Biochemist: The target is a putative ATP synthase subunit epsilon from Fokinia, and the binder is a nanobody. Residues are numbered sequentially along each chain, not by an antibody scheme. Here are the two sequences.
Target: MRIYISSPHGKIAECTASKVSFASLNGAMEIMDNHENFIAPLVNTNLTVARTDTSDVIAFDVTSGAIKMDNGECLILLELYKTSDSNY
Starting binder: QVQLVESGGGSVQAGGSLRLSCAASGYISSIFLVGWFRQAPGKEREGVAALNTDDGKTYYADSVKGRFTVSLDNAKNTVYLQMNSLKPEDTALYYCAAFGAEKDEDGSWNLYTYWGQGTQVTVSA

Predicted starting complex, target first:
């Protein structure tokens, strides 16, 4: 699935991934290519992105943000965050 | 652009109720999630409640679950936060935020966050 990650300051990343993992306010979630459309807030959660173009996992410690799955495209807006792994 | 205006803040004694409003104007068709956030002095901003504008599903932080209710009036483009059984620890500056997405001419997604200026809620013991 195609991943778009942005902050209020601009685009952070655009990549292809097999999986996005996070905890929503209603529980842990795992998003893959055939996942249904959904929208959730990100609140005080680790968010991980398993890239397909590398073996690396991108990780964020997210204080606030939003995530949307839109027809195979995963849109991640990070309002307040820091990286958990320095692999940029 | 989207503009958000909060109202309904004020002072109340513990156990009281307040209803906050967040009126949205501008290009709101790109908005997919509206949330309420709060920040007390010396603390980080935290998420309180959120509403999915597509299906109306709601989300709450554990600290407010059962006491706060978020709702949307589509006719007025206004999101409400009903706050019941207020506690002194609910004292904070409350913000609404809207999260938007739209494609540019190149087919790439642009993601946006819009914030109101905030409304103060003070709960005295």
């Amino acid at each position: 699935m195609r991943i778009y990650i942005s902050s209020p300051h601009g685009k952070i990343a655009e990549c292809t991934a097999s999986k996005v993992s996070f905890a929503s306010l209603n529980g842990a979630m795992e998003i893959m290519d055939n996942h249904e459309n959904f929208i959730a807030p990100l609140v005080n959660t680790n968010l991980t992105v398993a890239r397909t173009d590398t073996s690396d996992v991108i990780a964020f410690d997210v204080t606030s943000g939003a995530i949307k799955m839109d027809n195979g495209e995963c849109l991640i807006l990070l309002e307040l965050y820091k990286t958990s792994d320095s692999n940029y | 652009q989207v503009q958000l205006v909060e109202s309904g803040g004020g002072s109340v004694q513990a156990g009281g109720s307040l209803r906050l409003s967040c009126a949205a104007s501008g290009y709101i068709s790109s908005i997919f999630l509206v949330g309420w956030f709060r920040q007390a002095p010396g603390k980080e901003r935290e998420g309180v409640a959120a509403l999915n504008t597509d299906d109306g599903k709601t989300y709450y932080a554990d600290s407010v679950k059962g006491r706060f209710t978020v709702s949307l009036d589509n006719a007025k483009n206004t999101v409400y936060l009903q706050m019941n059984s207020l506690k002194p620890e609910d004292t904070a500056l409350y913000y609404c935020a809207a999260f938007g997405a739209e494609k540019d001419e190149d087919g790439s997604w642009n993601l946006y966050t819009y914030w109101g200026q905030g409304t103060q809620v003070t709960v005295s013991a």
How does this starting design sit on the target?

Structural biologist: Mostly against the target's strands, using all three CDR loops. In CDR1, the binder's Phe32 lies on the target's Ile39, Ala66 and Lys68, while Leu33 packs against Ile39 and Pro41. In CDR2, Ala50 touches Pro41, Asn52 touches Ile39, and Tyr59 packs on Leu25 and Pro41 and hydrogen-bonds to the backbone of Ile39. CDR3 brings Phe99 to Gly65, Ala66 and Leu77, Trp109 to Tyr4, Leu75 and Glu73, and Leu111 to Ser6, Leu75, Ile76 and Leu77. Charge pairs frame this: Lys103 with the target's Glu73, and framework Arg45 with Glu79. Everything we discuss, structures and binding outcomes alike, is estimated by computation from predicted interfaces; none of it has been measured.

Biochemist: Take the first candidate, Leu33→Tyr in CDR1 with Asn52→Arg in CDR2. How would this pair change the binder's engagement with the target?

Structural biologist: It is predicted to weaken engagement, so the starting design remains the working design. Leu33 had packed on Ile39 and Pro41, and Asn52 on Ile39. The model can't place either replacement reliably, so their new contacts are unknown. A plausible reason is that two larger, more polar side chains suit this greasy patch poorly, but the pair can't be split.

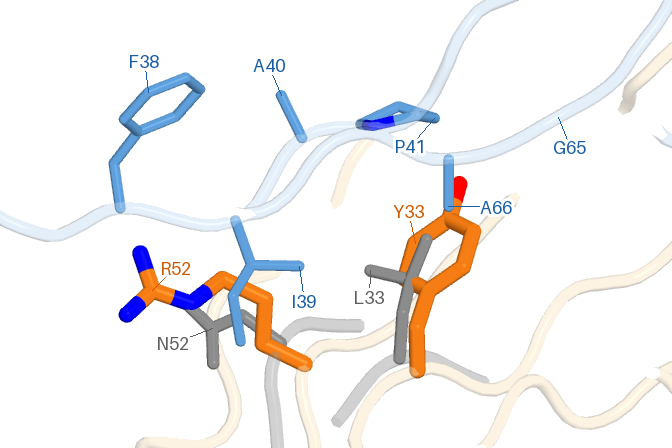
Close-up of Leu33→Tyr and Asn52→Arg, with the old side chains in gray, the new ones in orange and target residues including Ile39, Pro41 and Ala66 in blue. The close-ups each come from a single predicted structure, whose polar contacts are dashed; the text counts only contacts that most of the models share.

Biochemist: Now Leu33→Phe, together with Ser108→Asp in CDR3. Would ordering this candidate give me a better binder than I have now?

Structural biologist: No, a worse binder is predicted, and the working design is unchanged. Leu33 again gives up a well-defined place on Ile39 and Pro41 for a phenylalanine whose position is uncertain. Ser108 only grazed the target's Tyr4, Lys11 and Glu14, and Asp108 can't be placed with confidence either. The contacts don't show which mutation does the harm.

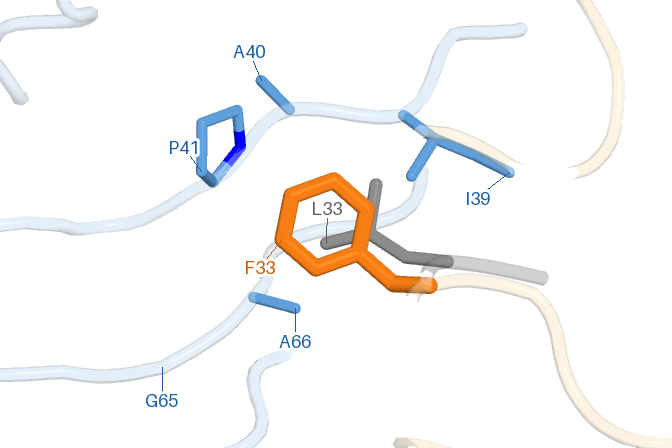
Close-up of Leu33→Phe beside the target's Ile39, Pro41 and Ala66.

Biochemist: Next, Phe32→Ile in CDR1 with Leu111→Ser in CDR3. Is this variant an improvement over the working design for binding the target?

Structural biologist: No, it's predicted to be on par, so it isn't carried forward. Ile32 keeps Ile39 and Lys68 but loses Ala66. Ser111 gives up Leu75 and Ile76, holds on to Leu77 and gains a hydrogen bond to Ser6. Elsewhere, Tyr59 picks up Ala40 and Trp109 picks up Lys68. Those gains may offset the lost greasy contact, though that is only an inference.

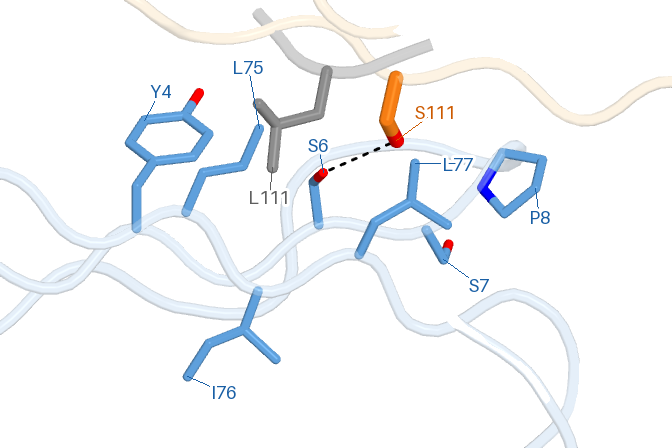
Close-up of Leu111→Ser near the target's Ser6, Leu75, Ile76 and Leu77.

Biochemist: Suppose Leu33→Phe comes with Asn110→Gln in CDR3 instead. How would that change engagement?

Structural biologist: The prediction is weaker engagement, and the working design stays. This time Phe33 is placed clearly: it keeps Ile39 and Pro41 and adds Ala66. Asn110 had only brushed Lys11, and Gln110 makes no lasting contact. On paper little is lost, so the contacts don't explain the drop.

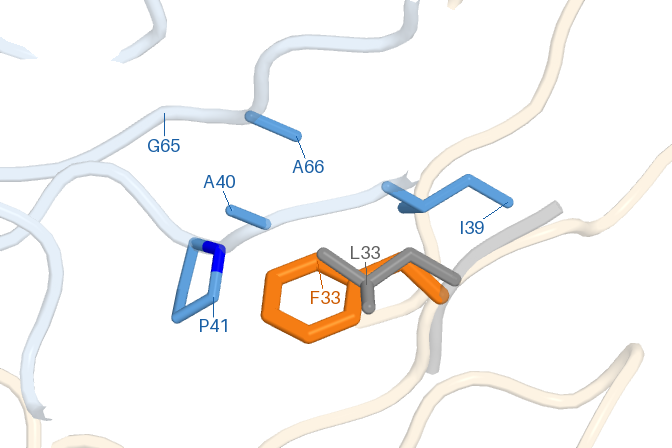
Close-up of Leu33→Phe beside the target's Ile39, Pro41 and Ala66, in the candidate that also carries Asn110→Gln.

Biochemist: Two CDR3 mutations now: Lys103→Glu and Trp109→Met. Would ordering this one give me a better binder?

Structural biologist: No, a worse one, by prediction, so neither mutation is kept. Lys103 had formed a salt bridge with the target's Glu73. Trp109 had packed on Tyr4 and Leu75 and hydrogen-bonded to Glu73. Neither new side chain settles into a dependable position. Replacing a positive charge with a negative one near Glu73 probably hurts, but the loss of the tryptophan could matter as much.

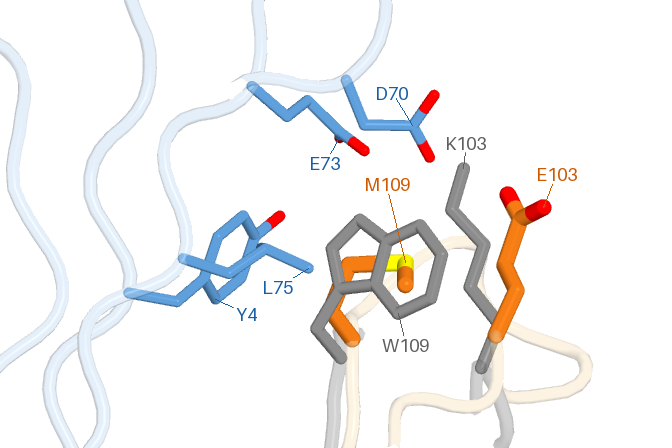
Close-up of Lys103→Glu and Trp109→Met around the target's Tyr4, Glu73 and Leu75.

Biochemist: What about Asn110→Ile with Thr113→Asn, both late in CDR3? Is that variant an improvement over the working design?

Structural biologist: No, it's on par in the predictions, and the working design stands. Asn110 made only slight contact with Lys11, and Ile110 has no stable partner. Thr113 had skimmed Pro8, Leu77 and Glu79; Asn113 now packs on Pro8. Nearby, Phe32 gains Leu77 while Leu111 loses Ile76. Both positions sat lightly on the target, which may be why so little changes.

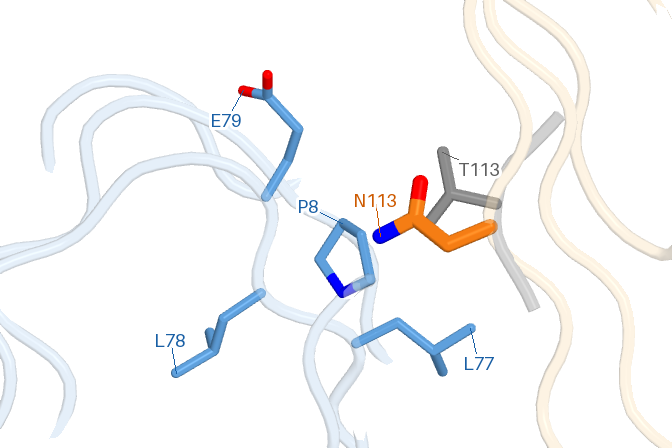
Close-up of Thr113→Asn near the target's Pro8, Leu77 and Glu79.

Biochemist: Then Asp54→Glu in CDR2 with Gly100→Ser in CDR3. How would this pair change engagement?

Structural biologist: It is predicted to strengthen engagement, and the pair becomes the working design. Asp54 had only light contact with Ile39 and Lys68. Glu54 packs on Ile39 and forms a salt bridge with Lys68. Residue 100 grazes Leu77 before and after, and Leu111 gains Tyr4. The likely reason is that glutamate carries the same charge on a longer side chain and so reaches the lysine, though the serine's share isn't isolated.

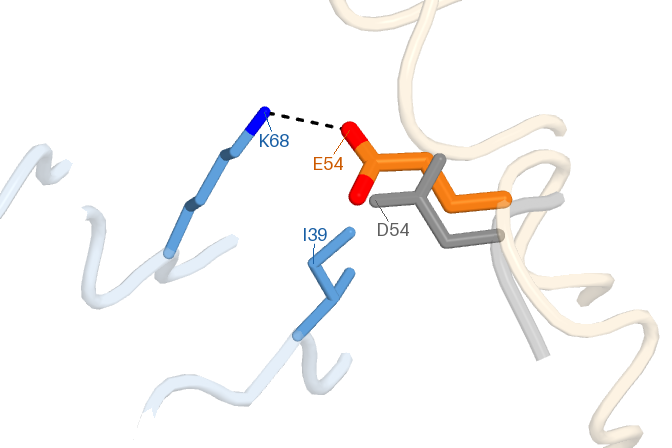
Close-up of Asp54→Glu beside the target's Ile39 and Lys68.

Biochemist: With Glu54 and Ser100 in place, consider Leu33→Val and Tyr59→Arg. Would ordering that give me a better binder than I have now?

Structural biologist: No, a much worse binder is predicted, so both mutations are dropped. In the working design, Leu33 packs on Ile39, Pro41 and Ala66. Tyr59 packs on Leu25 and Pro41 and hydrogen-bonds to the backbone of Ile39. The model gives no trustworthy position for Val33 or Arg59. Swapping an aromatic ring for a charged chain on a largely nonpolar patch is a plausible cost, but Val33 may contribute too.

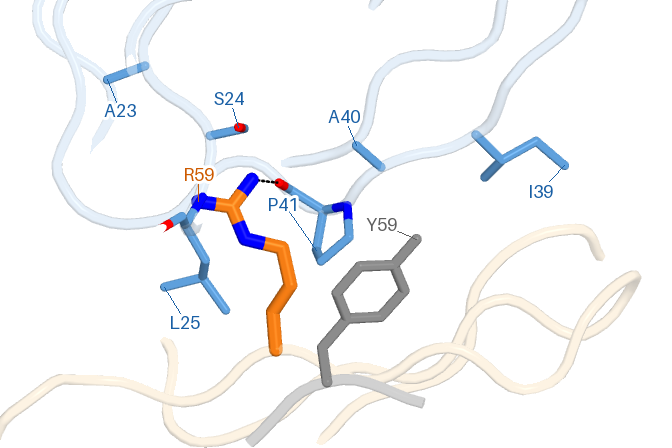
Close-up of Tyr59→Arg near the target's Leu25, Ile39 and Pro41.

Biochemist: Now Lys103→Arg with Leu111→His, both in CDR3. Is this variant an improvement over the working design?

Structural biologist: No, it's a large step backward in the predictions, and the working design is kept. Arg103 preserves the salt bridge with Glu73. His111 loses Tyr4, Leu75 and Ile76, keeps Ser6 and Leu77, and picks up Ser7 and Pro8, with a hydrogen bond to the backbone of Ser7. Meanwhile Phe99 loses Leu77, and Trp109 loses both Asp70 and its hydrogen bond to Glu73. A polar ring probably fits this greasy strand less well than leucine does.

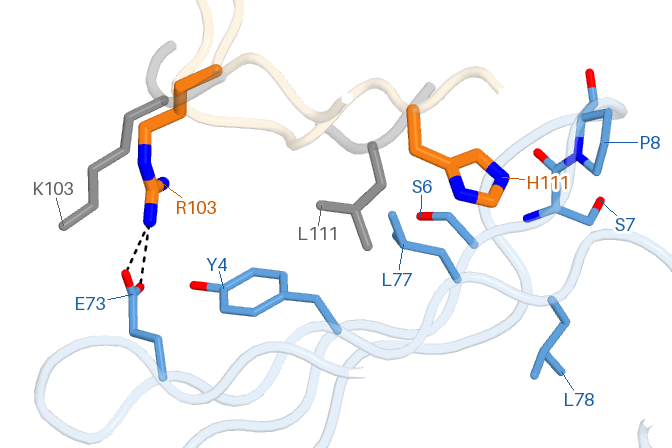
Close-up of Lys103→Arg and Leu111→His around the target's Ser6, Ser7, Pro8, Glu73 and Leu77.

Biochemist: Back in CDR2, take Asn52→Ser with Glu54→Asp. How would they change engagement?

Structural biologist: They are predicted to weaken it, so Asn52 and Glu54 stay. Ser52 still packs on Ile39, as Asn52 did. Asp54 also keeps Ile39 but loses the salt bridge with Lys68, and Leu111 loses Tyr4. The shorter acid probably falls short of the lysine, in line with the earlier candidate at this position, though Ser52 can't be ruled out as a contributor.

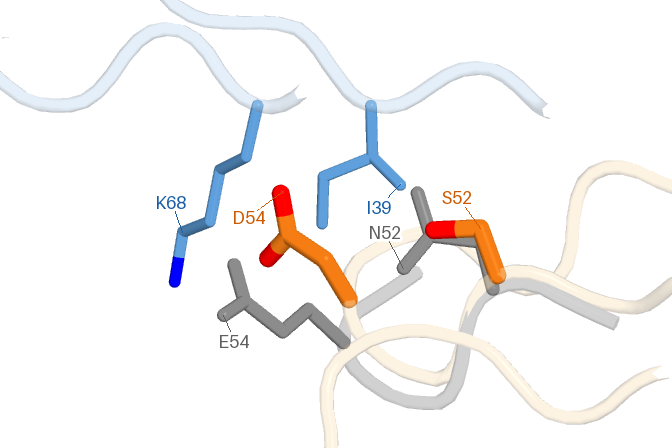
Close-up of Asn52→Ser and Glu54→Asp beside the target's Ile39 and Lys68.

Biochemist: Lys103→Glu again, this time with Leu111→Ile. Would ordering this candidate give me a better binder?

Structural biologist: No, a far worse binder is expected, and the working design is unchanged. Lys103 had paired with Glu73; Glu103 now puts a like charge close to it. Ile111 keeps Ser6, Leu75 and Leu77 but loses Tyr4 and Ile76. Repulsion between the two acids is a reasonable suspicion, but this candidate alone can't separate it from the change at 111.

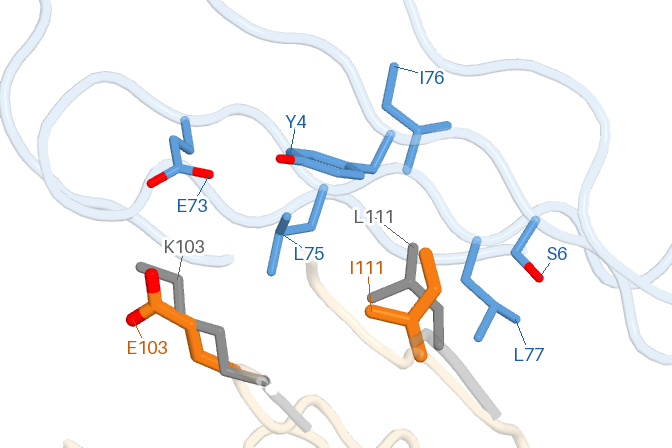
Close-up of Lys103→Glu and Leu111→Ile near the target's Tyr4, Glu73, Leu75, Ile76 and Leu77.

Biochemist: A single mutation, then: Phe99→Leu in CDR3. Is it an improvement over the working design?

Structural biologist: No, it's predicted to be a big step backward, and Phe99 stays. Phe99 packs on Gly65, Ala66 and Leu77. Leu99 keeps Ala66 and Leu77 but loses Gly65, and Leu111 loses Tyr4. With only one mutation, the predicted drop belongs to this swap, yet the listed contacts look too modest to account for its size.

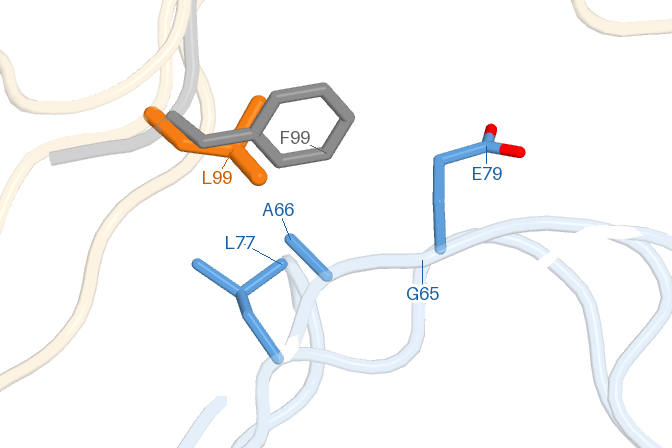
Close-up of Phe99→Leu beside the target's Gly65, Ala66 and Leu77.

Biochemist: Another single mutation, Ala50→Trp in CDR2. How would it change engagement?

Structural biologist: It is predicted to strengthen engagement, and Trp50 joins the working design. Ala50 reached only Pro41. Trp50 packs on Leu25, Pro41 and Val43, at the price of Phe37's contact with Ser64. The probable reason is simple: a large aromatic side chain covers much more of this nonpolar patch than a methyl group can.

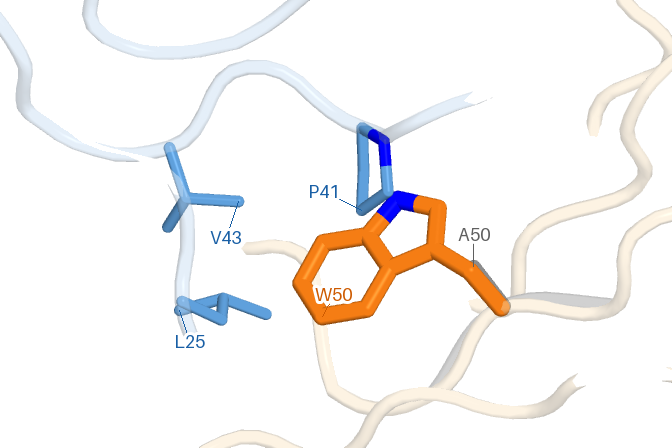
Close-up of Ala50→Trp against the target's Leu25, Pro41 and Val43.

Biochemist: With Trp50 carried along, how about Phe99→Ile and Thr113→Val? Would that give me a better binder than I have now?

Structural biologist: No, an equivalent binder is predicted, so the pair isn't adopted. Ile99 keeps Ala66 and Leu77 but loses Gly65 and Glu79. Val113 gives up Thr113's hydrogen bond to Glu79, still packs there, and adds Pro8 and Leu77. Around them, Lys103 loses its salt bridge with Glu73 while Arg45 gains one with Glu79. Gains and losses may balance, but the contacts don't settle why this is milder than Phe99→Leu.

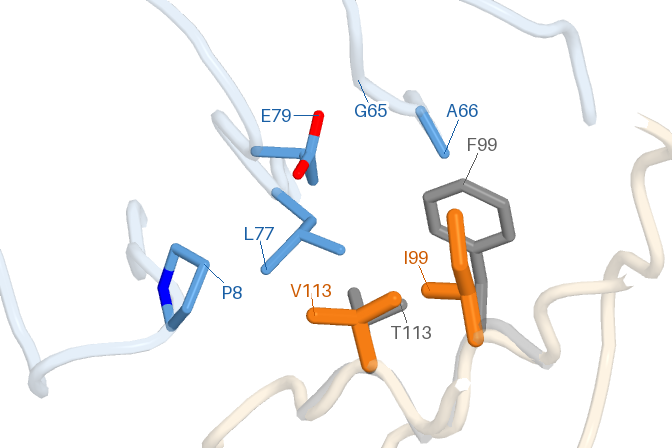
Close-up of Phe99→Ile and Thr113→Val near the target's Pro8, Gly65, Ala66, Leu77 and Glu79.

Biochemist: Leu111→Ile on its own now. Is that variant an improvement?

Structural biologist: No, it's a step backward by prediction, and Leu111 stays. Ile111 keeps Tyr4, Ser6, Leu75 and Leu77 but loses Ile76. Phe99 also loses Gly65, while Trp115 gains a hydrogen bond to Glu79. Leucine and isoleucine are equally greasy, so side-chain shape is the likelier issue. The same swap was predicted to cost more alongside Lys103→Glu, which hints that the acid adds harm of its own, although Ala50 was still present then.

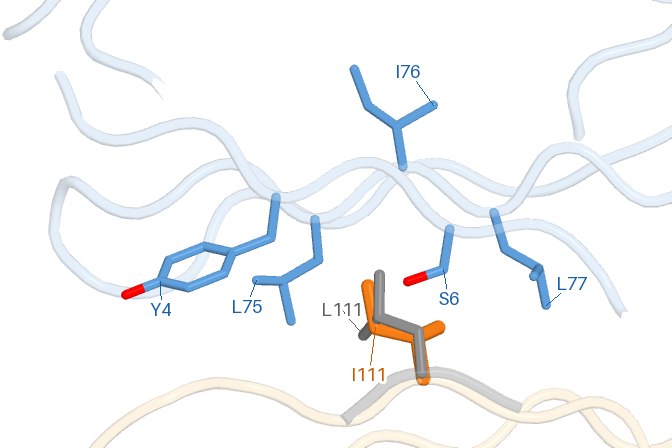
Close-up of Leu111→Ile near the target's Tyr4, Ser6, Leu75, Ile76 and Leu77.

Biochemist: Next, Lys57→Tyr in CDR2 with Leu111→Met in CDR3. How would the pair change engagement?

Structural biologist: The prediction is stronger engagement, and both mutations enter the working design. Lys57 had just skimmed Asn26; Tyr57 hydrogen-bonds to it. Met111 keeps all of Leu111's partners and adds Ile5. Tyr59 also gains Ala40, and Ser108 gains hydrogen bonds to Lys11 and Glu14. Methionine's long, flexible, nonpolar chain probably suits the strand, but the gain can't be divided between the two mutations.

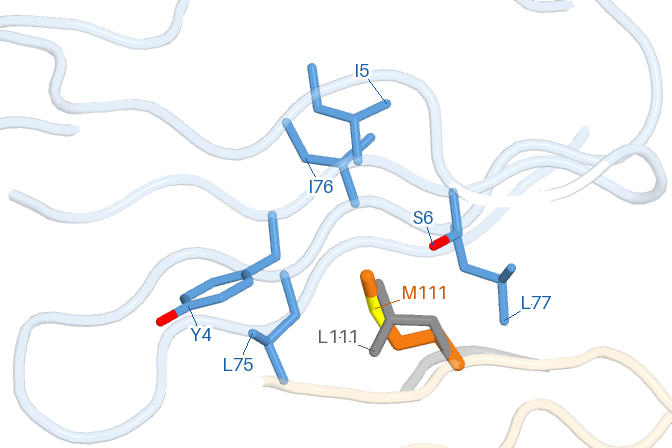
Close-up of Leu111→Met along the target's Tyr4, Ile5, Ser6, Leu75, Ile76 and Leu77.

Biochemist: And Trp50→Ala with Met111→Leu, keeping Tyr57? Would ordering that give me a better binder?

Structural biologist: No, a far worse binder is predicted, so Trp50 and Met111 remain. Ala50 holds only Pro41, losing Leu25 and Val43. Leu111 loses Ile5 but keeps the rest of methionine's contacts. Ser108 also loses its hydrogen bonds to Lys11 and Glu14, while Trp115 gains Glu79. Less nonpolar coverage is the likely cause, with the two shares unresolved.

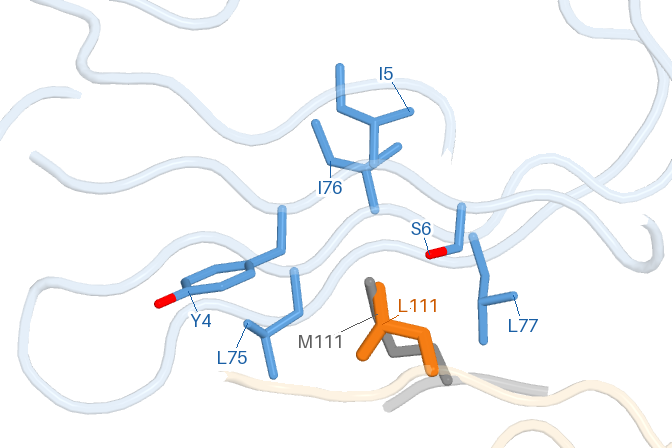
Close-up of Met111→Leu along the target's Tyr4, Ile5, Ser6, Leu75, Ile76 and Leu77.

Biochemist: So which design comes out on top overall?

Structural biologist: The one carrying Asp54→Glu, Gly100→Ser, Ala50→Trp, Lys57→Tyr and Leu111→Met. It is predicted to be a far better binder than the starting design, and its modelled interface is confident.
Final binder: QVQLVESGGGSVQAGGSLRLSCAASGYISSIFLVGWFRQAPGKEREGVAWLNTEDGYTYYADSVKGRFTVSLDNAKNTVYLQMNSLKPEDTALYYCAAFSAEKDEDGSWNMYTYWGQGTQVTVSA

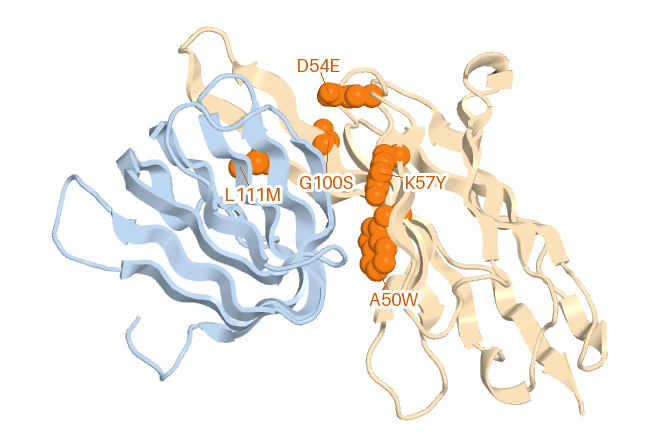
The whole final complex, with the target in pale blue, the binder in pale orange and the side chains that differ from the start as orange spheres.

Biochemist: What, then, does this target want from a binder?

Structural biologist: The predictions favor broad nonpolar cover with a few well-placed polar and charged partners. For the patch around the target's Leu25, Ile39, Pro41 and Val43, they favor a large aromatic at binder position 50, the clearest single gain. Leu33 and Tyr59 belong there too: every candidate that changed either was predicted to be worse, though always alongside another mutation.

Along Tyr4 to Ser6 and Leu75 to Leu77, position 111 favors a long, flexible, nonpolar side chain. Methionine appears in the best design, isoleucine alone is predicted to be worse than leucine, and histidine did badly in a pair. Serine came out level beside Phe32→Ile, so polarity there isn't ruled out. Phenylalanine is the safer choice at 99, since leucine alone is costly, though isoleucine paired with Thr113→Val held even.

For charge, glutamate at 54 suits the target's Lys68 better than aspartate, as far as paired mutations can show. A positive residue at 103 suits Glu73, and an acid there is best avoided. Keeping that salt bridge didn't rescue the histidine candidate, so charge alone isn't enough. Trp109 looks worth keeping, on thinner evidence, and Tyr57 is promising for its hydrogen bond to Asn26. Positions 110 and 113 seem more tolerant, as their paired changes to isoleucine and asparagine came out level. All of this is guidance from models, and only an experiment can say whether any of these designs binds.